A histidine at the end of a helix sits in the middle of this site, with a phenylalanine and a methionine following it in a loop. It belongs to the target, a helix-turn-helix DNA binding domain protein, and the binder is an antibody Fv. Both the structures and the effects on binding come from computational models, and none has been measured.

The target sequence: MTAETEASAYGRAYTRLLGELVEELRRSGNLGRPARRVANARIDGMRRGLLAILQADHFMTEDYAASVILTHAGSYCE

The starting design: VH: EVQLVESGGGLVKPGGSLKLSCAASGFTSDFVLMSWVRQSPEKRLEWVAEVFSESNVKYYPDTLTGRFTISRDNAKNTLYLEMTSLRSEDTAMYYCASYVDIRAYWGQGTLVTVSA VL: DIVMTQSPSSLAVSVGEKVTMSCRSSQSLFNSNTQKNSLAWFQQKPGQSPKMLIYWASTRQSGVPDRFTGSGSGTDFTLTISSVQAEDLAVYYCKQHKSQTTFGGGTKLEIK

Predicted starting complex, target first:
Amino acid sequence: MTAETEASAYGRAYTRLLGELVEELRRSGNLGRPARRVANARIDGMRRGLLAILQADHFMTEDYAASVILTHAGSYCE
Amino acid sequence: EVQLVESGGGLVKPGGSLKLSCAASGFTSDFVLMSWVRQSPEKRLEWVAEVFSESNVKYYPDTLTGRFTISRDNAKNTLYLEMTSLRSEDTAMYYCASYVDIRAYWGQGTLVTVSA
Amino acid sequence: DIVMTQSPSSLAVSVGEKVTMSCRSSQSLFNSNTQKNSLAWFQQKPGQSPKMLIYWASTRQSGVPDRFTGSGSGTDFTLTISSVQAEDLAVYYCKQHKSQTTFGGGTKLEIK
């Protein structure tokens, strides 16, 4: 399968999960403390999923993968 | 088929500068980790720099920070390594490597010799 | 920084013999995000660039013959070649990517 005609399965999974993380971050800005705790747990879970994709599929270290995620989330919100 | 071809190696005096190139083909997305790995005359392998192409986030070993700069030219699909203040211990074969979809690709390397 | 130590530094065997080589890390390579050990094995034949054989300590890359087996976890890892072929003449490197990537010193395999 040529990479030119199709985005990678891992790239598509990453993009979907990143979009979900960004939406959860936007929504959590208006929550009270009990709801914010639940939202923070979901955010942490989504972040660990993104880390796992980068670390497993591209052999990145955790610190580097975290920097990539932070940059992507920042770009997505702009 | 992914292909990586390095160029720009050569003989340079200590304190000099050199810019290596890696021409990449066969990638159809920017969801690719690109890196430089060098191999000394003693056959030791050492990671030198990497960049995730989609985000342009760069990463260097702490021991080499400040002398080497990784960059890419999206229009030419080319990865670069700019090396400054070169020392004799930088003598090595410099490989371009990439990681995408749990596959690793390496070029044939370009030789850098730093000698008085 | 994680130090990777490979042994032996070299060995010579006859075609058909079993080979075992070791890679030890100064810290555990287990990654809780991936549930995998962040360890790969690379083969470098004379005059060629390295090629990944094994990733996540024990998973063969596609196209790699079944005679190559990666095993181990944590800090102790092994590459085994069950029946060496003439084309297996190479230097074998382990590499970790849990923290800033480092390679072992290599094990040179020669064929008698």
């Amino acid at each position: 399968m040529t990479a030119e005609t199709e985005a990678s399965a891992y790239g598509r999974a990453y993009t979907r999960l990143l979009g979900e993380l960004v939406e959860e971050l936007r929504r959590s800005g208006n929550l009270g403390r009990p709801a914010r705790r639940v939202a923070n747990a979901r955010i942490d879970g989504m972040r660990r999923g993104l880390l796992a994709i980068l670390q497993a599929d591209h052999f990145m270290t955790e610190d580097y993968a975290a920097s990539v995620i932070l940059t992507h989330a920042g770009s997505y919100c702009e | 088929e992914v292909q990586l071809v390095e160029s720009g190696g050569g003989l340079v005096k200590p304190g000099g500068s050199l810019k290596l190139s890696c021409a990449a083909s066969g990638f159809t997305s920017d969801f690719v980790l690109m890196s430089w790995v060098r191999q000394s005359p003693e056959k030791r392998l050492e990671w030198v720099a990497e960049v995730f192409s989609e985000s342009n986030v760069k990463y260097y070993p702490d021991t080499l920070t400040g002398r080497f700069t990784i960059s890419r030219d999206n229009a030419k699909n080319t990865l670069y390594l700019e090396m400054t203040s070169l020392r004799s211990e930088d003598t090595a074969m410099y490989y371009c490597a990439s990681y995408v979809d749990i596959r690793a690709y390496w070029g044939q390397g370009t030789l850098v010799t730093v000698s008085a | 920084d994680i130090v990777m130590t490979q042994s032996p530094s070299s060995l010579a065997v006859s075609v058909g013999e079993k080979v075992t080589m070791s890679c030890r890390s100064s810290q555990s390579l287990f990654n809780s995000n991936t549930q995998k050990n962040s360890l790969a094995w690379f083969q470098q034949k004379p005059g060629q660039s390295p090629k990944m054989l094994i990733y996540w300590a024990s998973t063969r890359q596609s196209g790699v013959p079944d005679r190559f087996t990666g095993s181990g976890s944590g800090t102790d890892f092994t590459l085994t070649i069950s029946s060496v072929q003439a084309e297996d003449l190479a230097v074998y490197y382990c590499k970790q990517h849990k923290s800033q990537t480092t390679f072992g010193g290599g094990t040179k395999l020669e064929i008698k």

Numbering runs sequentially along each chain. Binder residues are marked heavy or light, and unmarked residues belong to the target. At the start, heavy Phe31, Phe52 and Tyr99 surround that histidine, His58, while the light chain covers Phe59 and the helix around Gln55. Each variant is built on the working design, the best so far, and compared with it.

The first variant puts arginine in place of heavy Glu54 in CDR-H2, and predicted affinity increases. The glutamate only grazes His72. Arginine forms a salt bridge with Glu6, a hydrogen bond to Thr15 and a backbone hydrogen bond with His72. A long, positive side chain probably suits a position within reach of a target carboxylate. This becomes the working design.

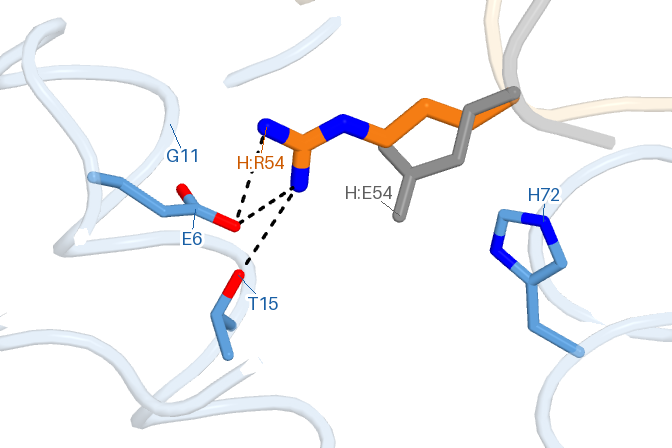
Arginine in place of heavy Glu54 near Glu6, Thr15 and His72, with the old side chain gray, the new one orange and target residues blue. In every panel, a dashed line is a polar contact in that particular model; only those that persist from model to model count as bonds in the text.

Next come aspartate in place of heavy Ser53, arginine in place of heavy Val100 and lysine in place of heavy Ile102. Predicted affinity increases. Heavy position 53 has no stable contact either way. In CDR-H3, the arginine lies against Tyr10 and His58, where valine makes little contact. The lysine gives up isoleucine's packing on Tyr10 and Phe59, but keeps the backbone pairing with Asp57 and adds a salt bridge to it. Reach and complementary charge are plausible reasons, though no single substitution can be credited. All three are carried forward.

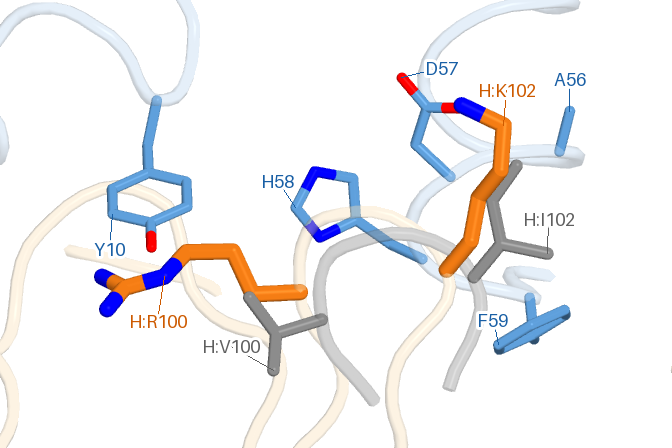
Lysine in place of heavy Ile102 and arginine in place of heavy Val100, with Tyr10, Asp57 and His58.

Asparagine in place of heavy Asp30, with glycine in place of both heavy Ser55 and heavy Asp101, is predicted to be harmful. The first two positions lose only marginal contacts. Heavy Gly101 keeps the backbone bond to Asp57 and removes a clash of like charges, but loses the packing on Tyr10. That loss, or the flexibility of glycine, may outweigh the relief.

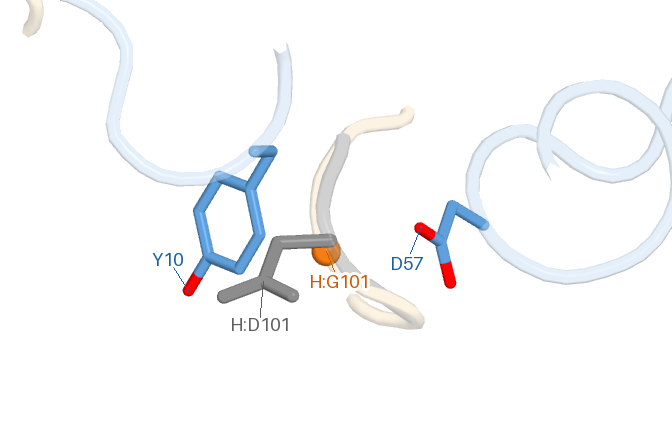
Glycine in place of heavy Asp101, with Tyr10 and Asp57.

With tryptophan in place of heavy Asp101, predicted affinity decreases. The ring keeps Tyr10 and spreads over Glu6, Ala7, Asp57 and His58. However, heavy Phe31 loses Tyr10 and His58, and heavy Leu33 loses His58. A bulky residue here seems to gain contacts at its neighbours' expense.

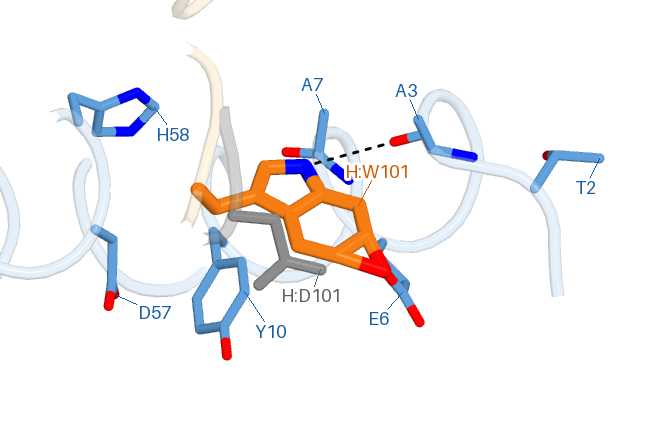
Tryptophan in place of heavy Asp101, with Glu6, Ala7, Tyr10, Asp57 and His58.

Another variant has tyrosine in place of heavy Phe31, lysine in place of heavy Arg100 and tyrosine in place of light Ser99. The combination is predicted to be harmful. Heavy Tyr31 keeps the phenylalanine's partners, and light Tyr99 stays peripheral. Lysine fails to reproduce arginine's packing on Tyr10 and His58, perhaps because it lacks a flat guanidinium group to lay against the rings.

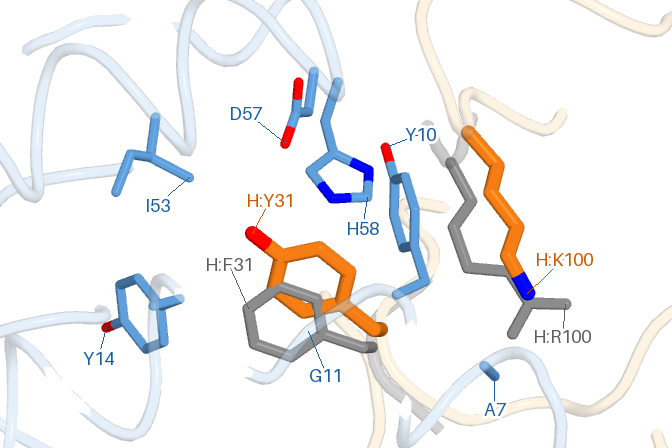
Tyrosine in place of heavy Phe31 and lysine in place of heavy Arg100, with Tyr10, Tyr14 and His58.

Glutamate in place of light Ser99, in CDR-L3, is predicted to be harmless, without a clear gain. Either residue only brushes Thr61, while light His97 moves its hydrogen bond from the backbone of Gln55 to that of Phe59. The working design keeps its serine.

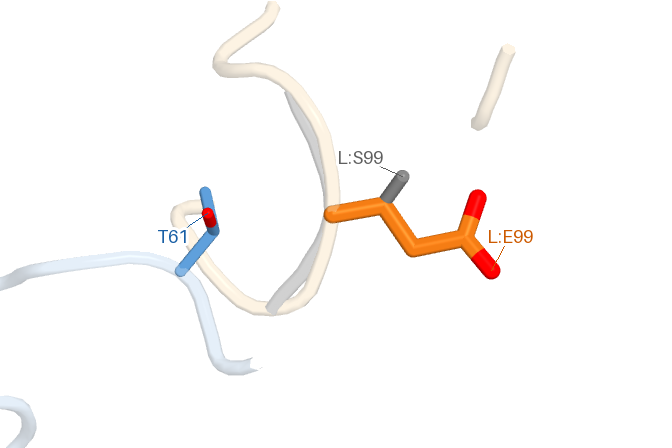
Glutamate in place of light Ser99, with Thr61.

Tyrosine in place of heavy Phe31, glycine in place of heavy Leu33 and leucine in place of heavy Phe52 together bring a large decrease in predicted affinity. This time the tyrosine misses Tyr14 and His58. Glycine makes a backbone bond with His58 but cannot pack on His58, Met60 and Tyr64 as leucine does. Heavy Leu52 loses the ring's packing on Leu54, Tyr64, Val68 and His72. The hydrophobic centre of the interface is probably left underfilled.

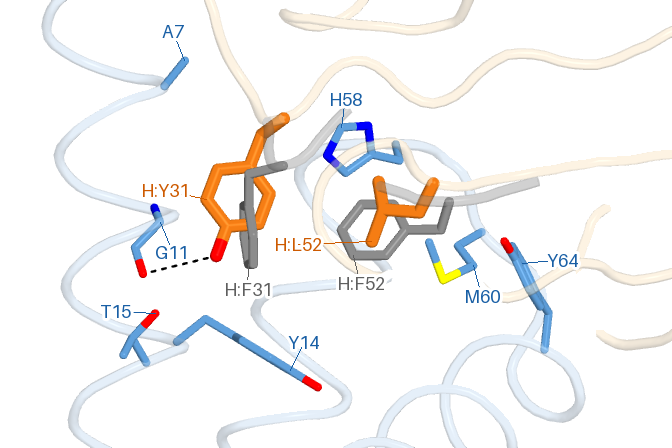
Leucine in place of heavy Phe52 and tyrosine in place of heavy Phe31, with Tyr14, His58, Met60 and Tyr64.

Now take tyrosine in place of both heavy Leu33 and heavy Arg103, with histidine in place of light Lys98. Predicted affinity decreases sharply. Heavy Tyr33 has the same partners as leucine, and the other two positions remain marginal. Yet the antibody shifts on the target, parting heavy Phe31 from Tyr10 and heavy Tyr59 from Thr61. The ring at heavy position 33 may be too large, though it is not tested alone.

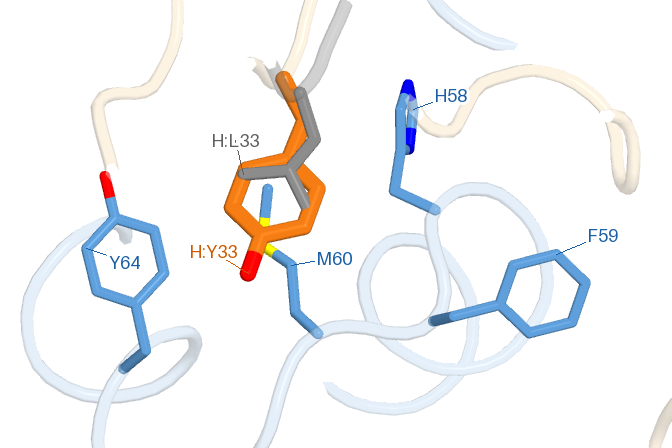
Tyrosine in place of heavy Leu33, with His58, Met60 and Tyr64.

Arginine in place of heavy Ser55 is predicted to be harmful. Where serine makes only glancing contacts, arginine packs on His72 and hydrogen bonds to Ser75. Meanwhile heavy Phe52 loses its packing on Tyr64, and heavy Val57 its packing on Ser67. The gain at the rim apparently fails to pay for a disturbed CDR-H2.

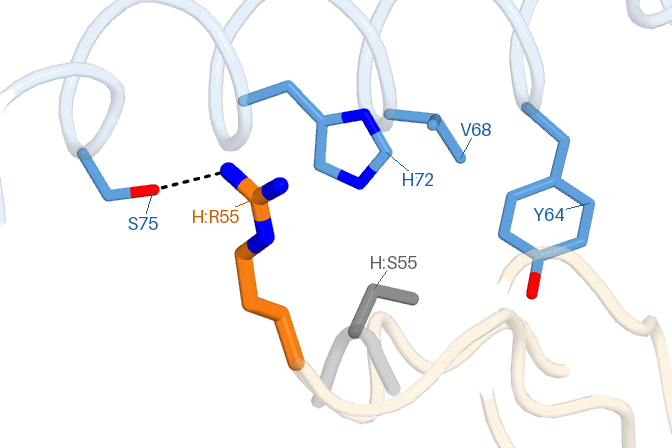
Arginine in place of heavy Ser55, with Tyr64, His72 and Ser75.

Predicted affinity with leucine in place of heavy Tyr99 decreases. Leucine still touches His58 and Phe59, but the backbone hydrogen bond with His58 disappears, as does the packing of heavy Leu33 on Met60. The aromatic ring may help seat CDR-H3 against these residues.

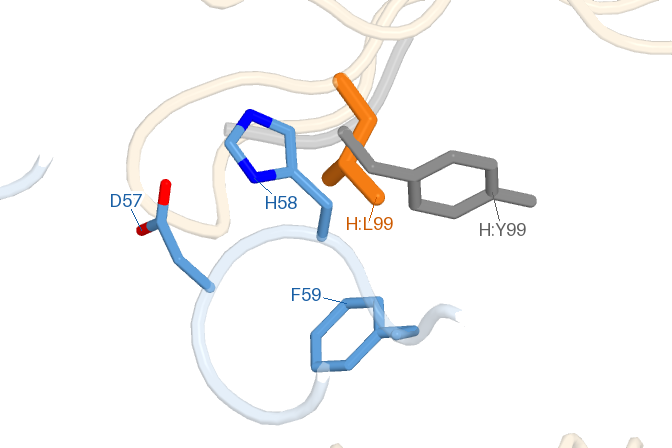
Leucine in place of heavy Tyr99, with His58 and Phe59.

Lysine in place of heavy Tyr59 leaves predicted affinity about the same. The hydrogen bond and packing with Thr61 go, while the lysine still lies along Tyr64. This suggests that the Thr61 contact is dispensable. The working design retains tyrosine.

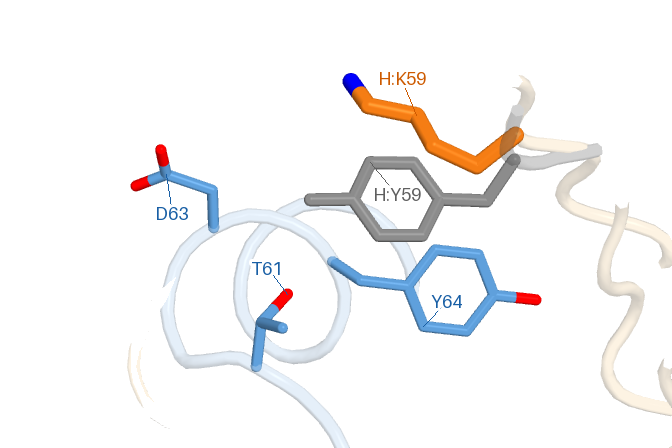
Lysine in place of heavy Tyr59, with Thr61 and Tyr64.

A variant with lysine in place of heavy Arg100, threonine in place of heavy Lys102 and glutamine in place of light Tyr55 has decreased predicted affinity. Lysine again fails to pack on Tyr10 and His58. Threonine touches Tyr10 and keeps the backbone pairing with Asp57, but cannot form the salt bridge. The glutamine still meets Phe59. The CDR-H3 losses are plausible causes, although the effects cannot be separated.

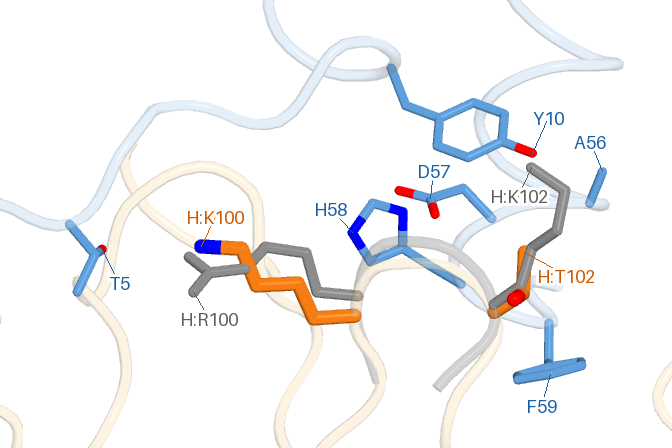
Threonine in place of heavy Lys102 and lysine in place of heavy Arg100, with Tyr10, Asp57 and His58.

Leucine in place of heavy Phe31, in CDR-H1, is predicted to be harmful. Phenylalanine spans Tyr10, Gly11, Tyr14 and His58, whereas leucine reaches only Gly11 and Tyr14. A flat ring probably fits better among the aromatic residues around the glycine.

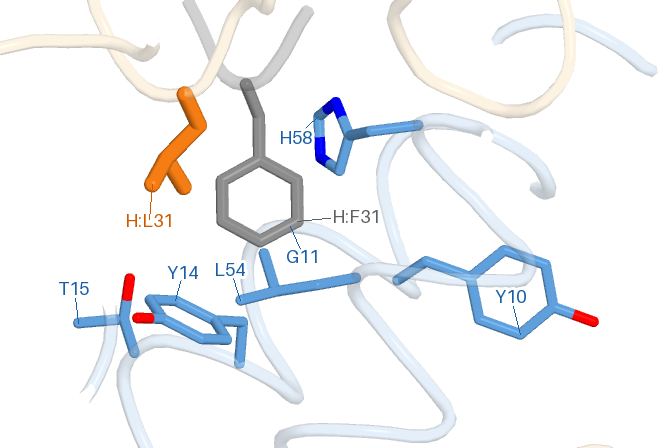
Leucine in place of heavy Phe31, with Tyr10, Gly11, Tyr14 and His58.

Isoleucine in place of heavy Phe31 is predicted to be very harmful. It keeps only Tyr10, and heavy Arg100 and Asp101 both lose that same residue. Branching close to the backbone may make it a poorer fit than leucine, so hydrophobicity alone seems insufficient here.

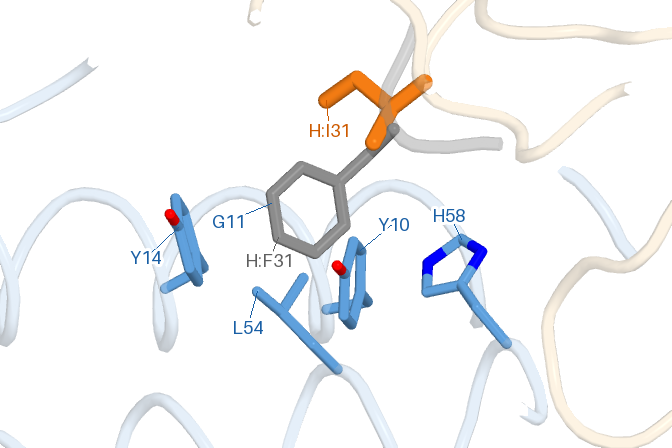
Isoleucine in place of heavy Phe31, with Tyr10, Gly11, Tyr14 and His58.

With leucine in place of light Lys95, at the base of CDR-L3, predicted affinity decreases. Lysine hardly reaches Phe59, and leucine has no lasting contact, so local contacts do not explain the result. The effect may be indirect, since heavy Phe52 also loses its packing on Tyr64.

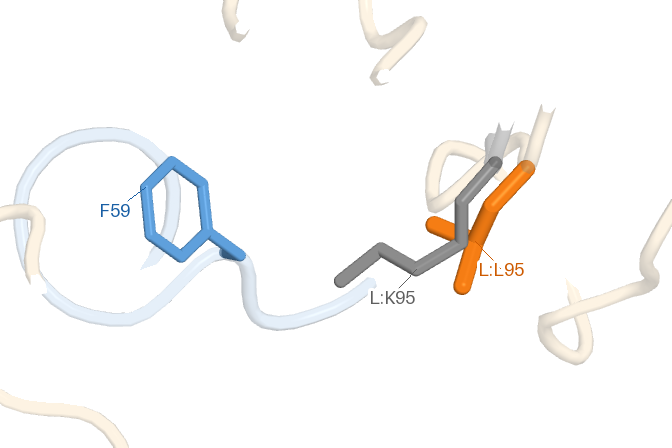
Leucine in place of light Lys95, with Phe59.

Consider threonine in place of both heavy Val51 and light Ser99, with leucine in place of heavy Phe52. Predicted affinity decreases greatly. The threonines are as peripheral as the residues they replace. Leucine holds Met60 and Tyr64 but loses Leu54, His58, Val68 and His72, and heavy Arg100 comes away from Tyr10 and His58. The missing ring is the likeliest cause.

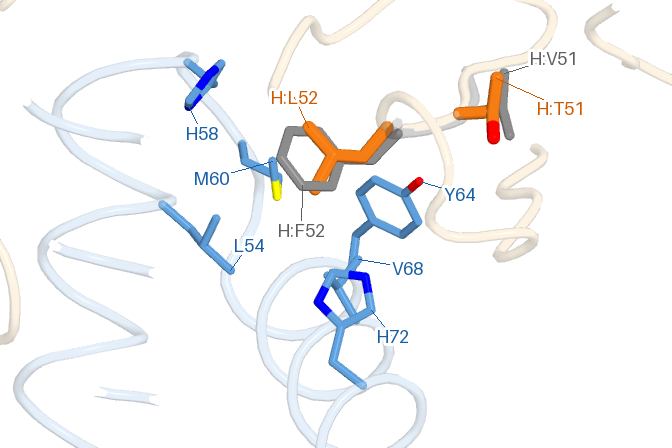
Leucine in place of heavy Phe52 and threonine in place of heavy Val51, with Leu54, His58, Met60 and Tyr64.

Arginine in place of both light Asn31 and light Lys98, with phenylalanine in place of light Tyr55, is predicted to be strongly harmful. Light Arg31 turns a faint contact with Glu62 into a salt bridge, and the other two keep their old contacts. Across the interface, heavy Phe31 loses Tyr10 and His58. Nothing local explains the size of the drop, but a new salt bridge evidently guarantees no gain.

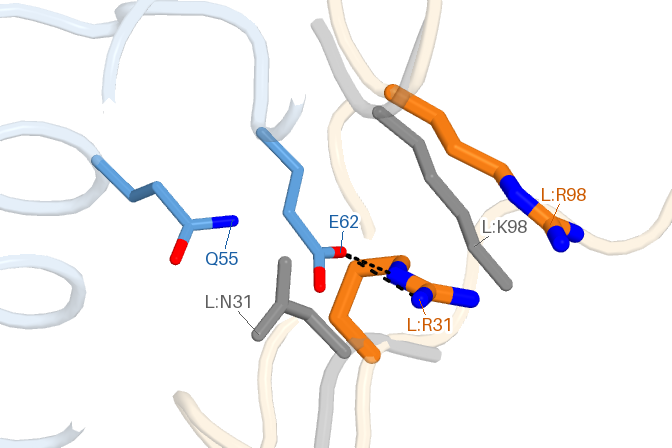
Arginine in place of light Asn31 and light Lys98, with Gln55 and Glu62.

Isoleucine in place of heavy Phe52, with phenylalanine in place of both heavy Tyr59 and heavy Asp101, gives a steep decrease in predicted affinity. Isoleucine loses the packing on Leu54, Tyr64 and His72. Heavy Phe59 trades Thr61 for Asp63. Heavy Phe101 adds packing on Glu6 and Asp57, while heavy Phe31 and Arg100 lose Tyr10. Both an underfilled centre and a crowded CDR-H3 may contribute.

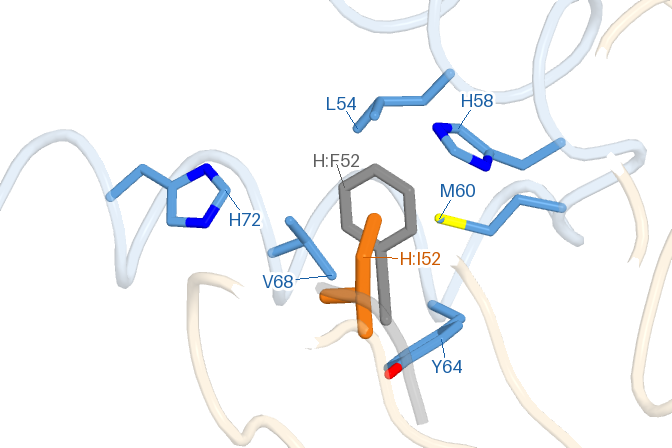
Isoleucine in place of heavy Phe52, with Leu54, His58, Tyr64 and His72.

The best design overall comes from the second variant and carries heavy Asp53, Arg54, Arg100 and Lys102. Its predicted affinity is far above that of the starting design, and its modelled interface is moderately confident.

The final design: VH: EVQLVESGGGLVKPGGSLKLSCAASGFTSDFVLMSWVRQSPEKRLEWVAEVFDRSNVKYYPDTLTGRFTISRDNAKNTLYLEMTSLRSEDTAMYYCASYRDKRAYWGQGTLVTVSA VL: DIVMTQSPSSLAVSVGEKVTMSCRSSQSLFNSNTQKNSLAWFQQKPGQSPKMLIYWASTRQSGVPDRFTGSGSGTDFTLTISSVQAEDLAVYYCKQHKSQTTFGGGTKLEIK

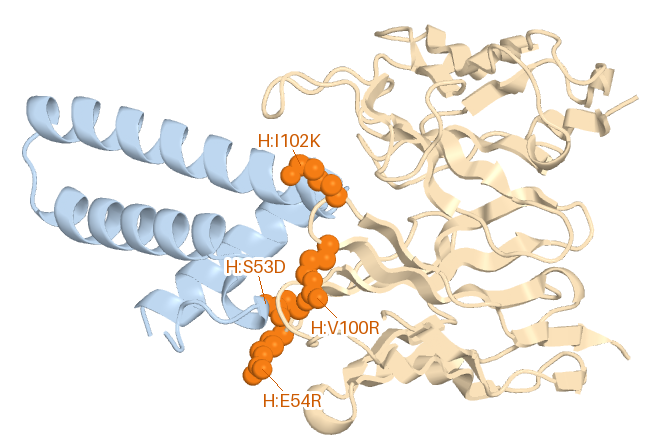
The final complex, with the target pale blue, the binder pale orange and the side chains that differ from the start as orange spheres.

For this target, the predictions favor an aromatic cluster around His58: phenylalanine at heavy position 31 against Tyr10, Gly11 and Tyr14, tyrosine at heavy 99 beside Phe59, and phenylalanine at heavy 52 across Leu54, Met60 and Tyr64. Leucine at heavy 33 completes the packing. The evidence for heavy 33 and 52 comes only from combined substitutions.

Around this centre they favor arginine at heavy 54, although its contacts are not a steady part of the final interface. Heavy Arg100 against Tyr10 and His58 and heavy Lys102 paired with Asp57 are favored as part of a set. The light chain supplies Asn33 and Thr34 near Gln55, and Met52, Tyr55 and His97 on Phe59, while light 99 and heavy 59 tolerate at least some change. The predictions argue against aliphatic replacements for the central rings, bulky rings at heavy 101, leucine at light 95, and new contacts at the rim that come with lost packing at the centre.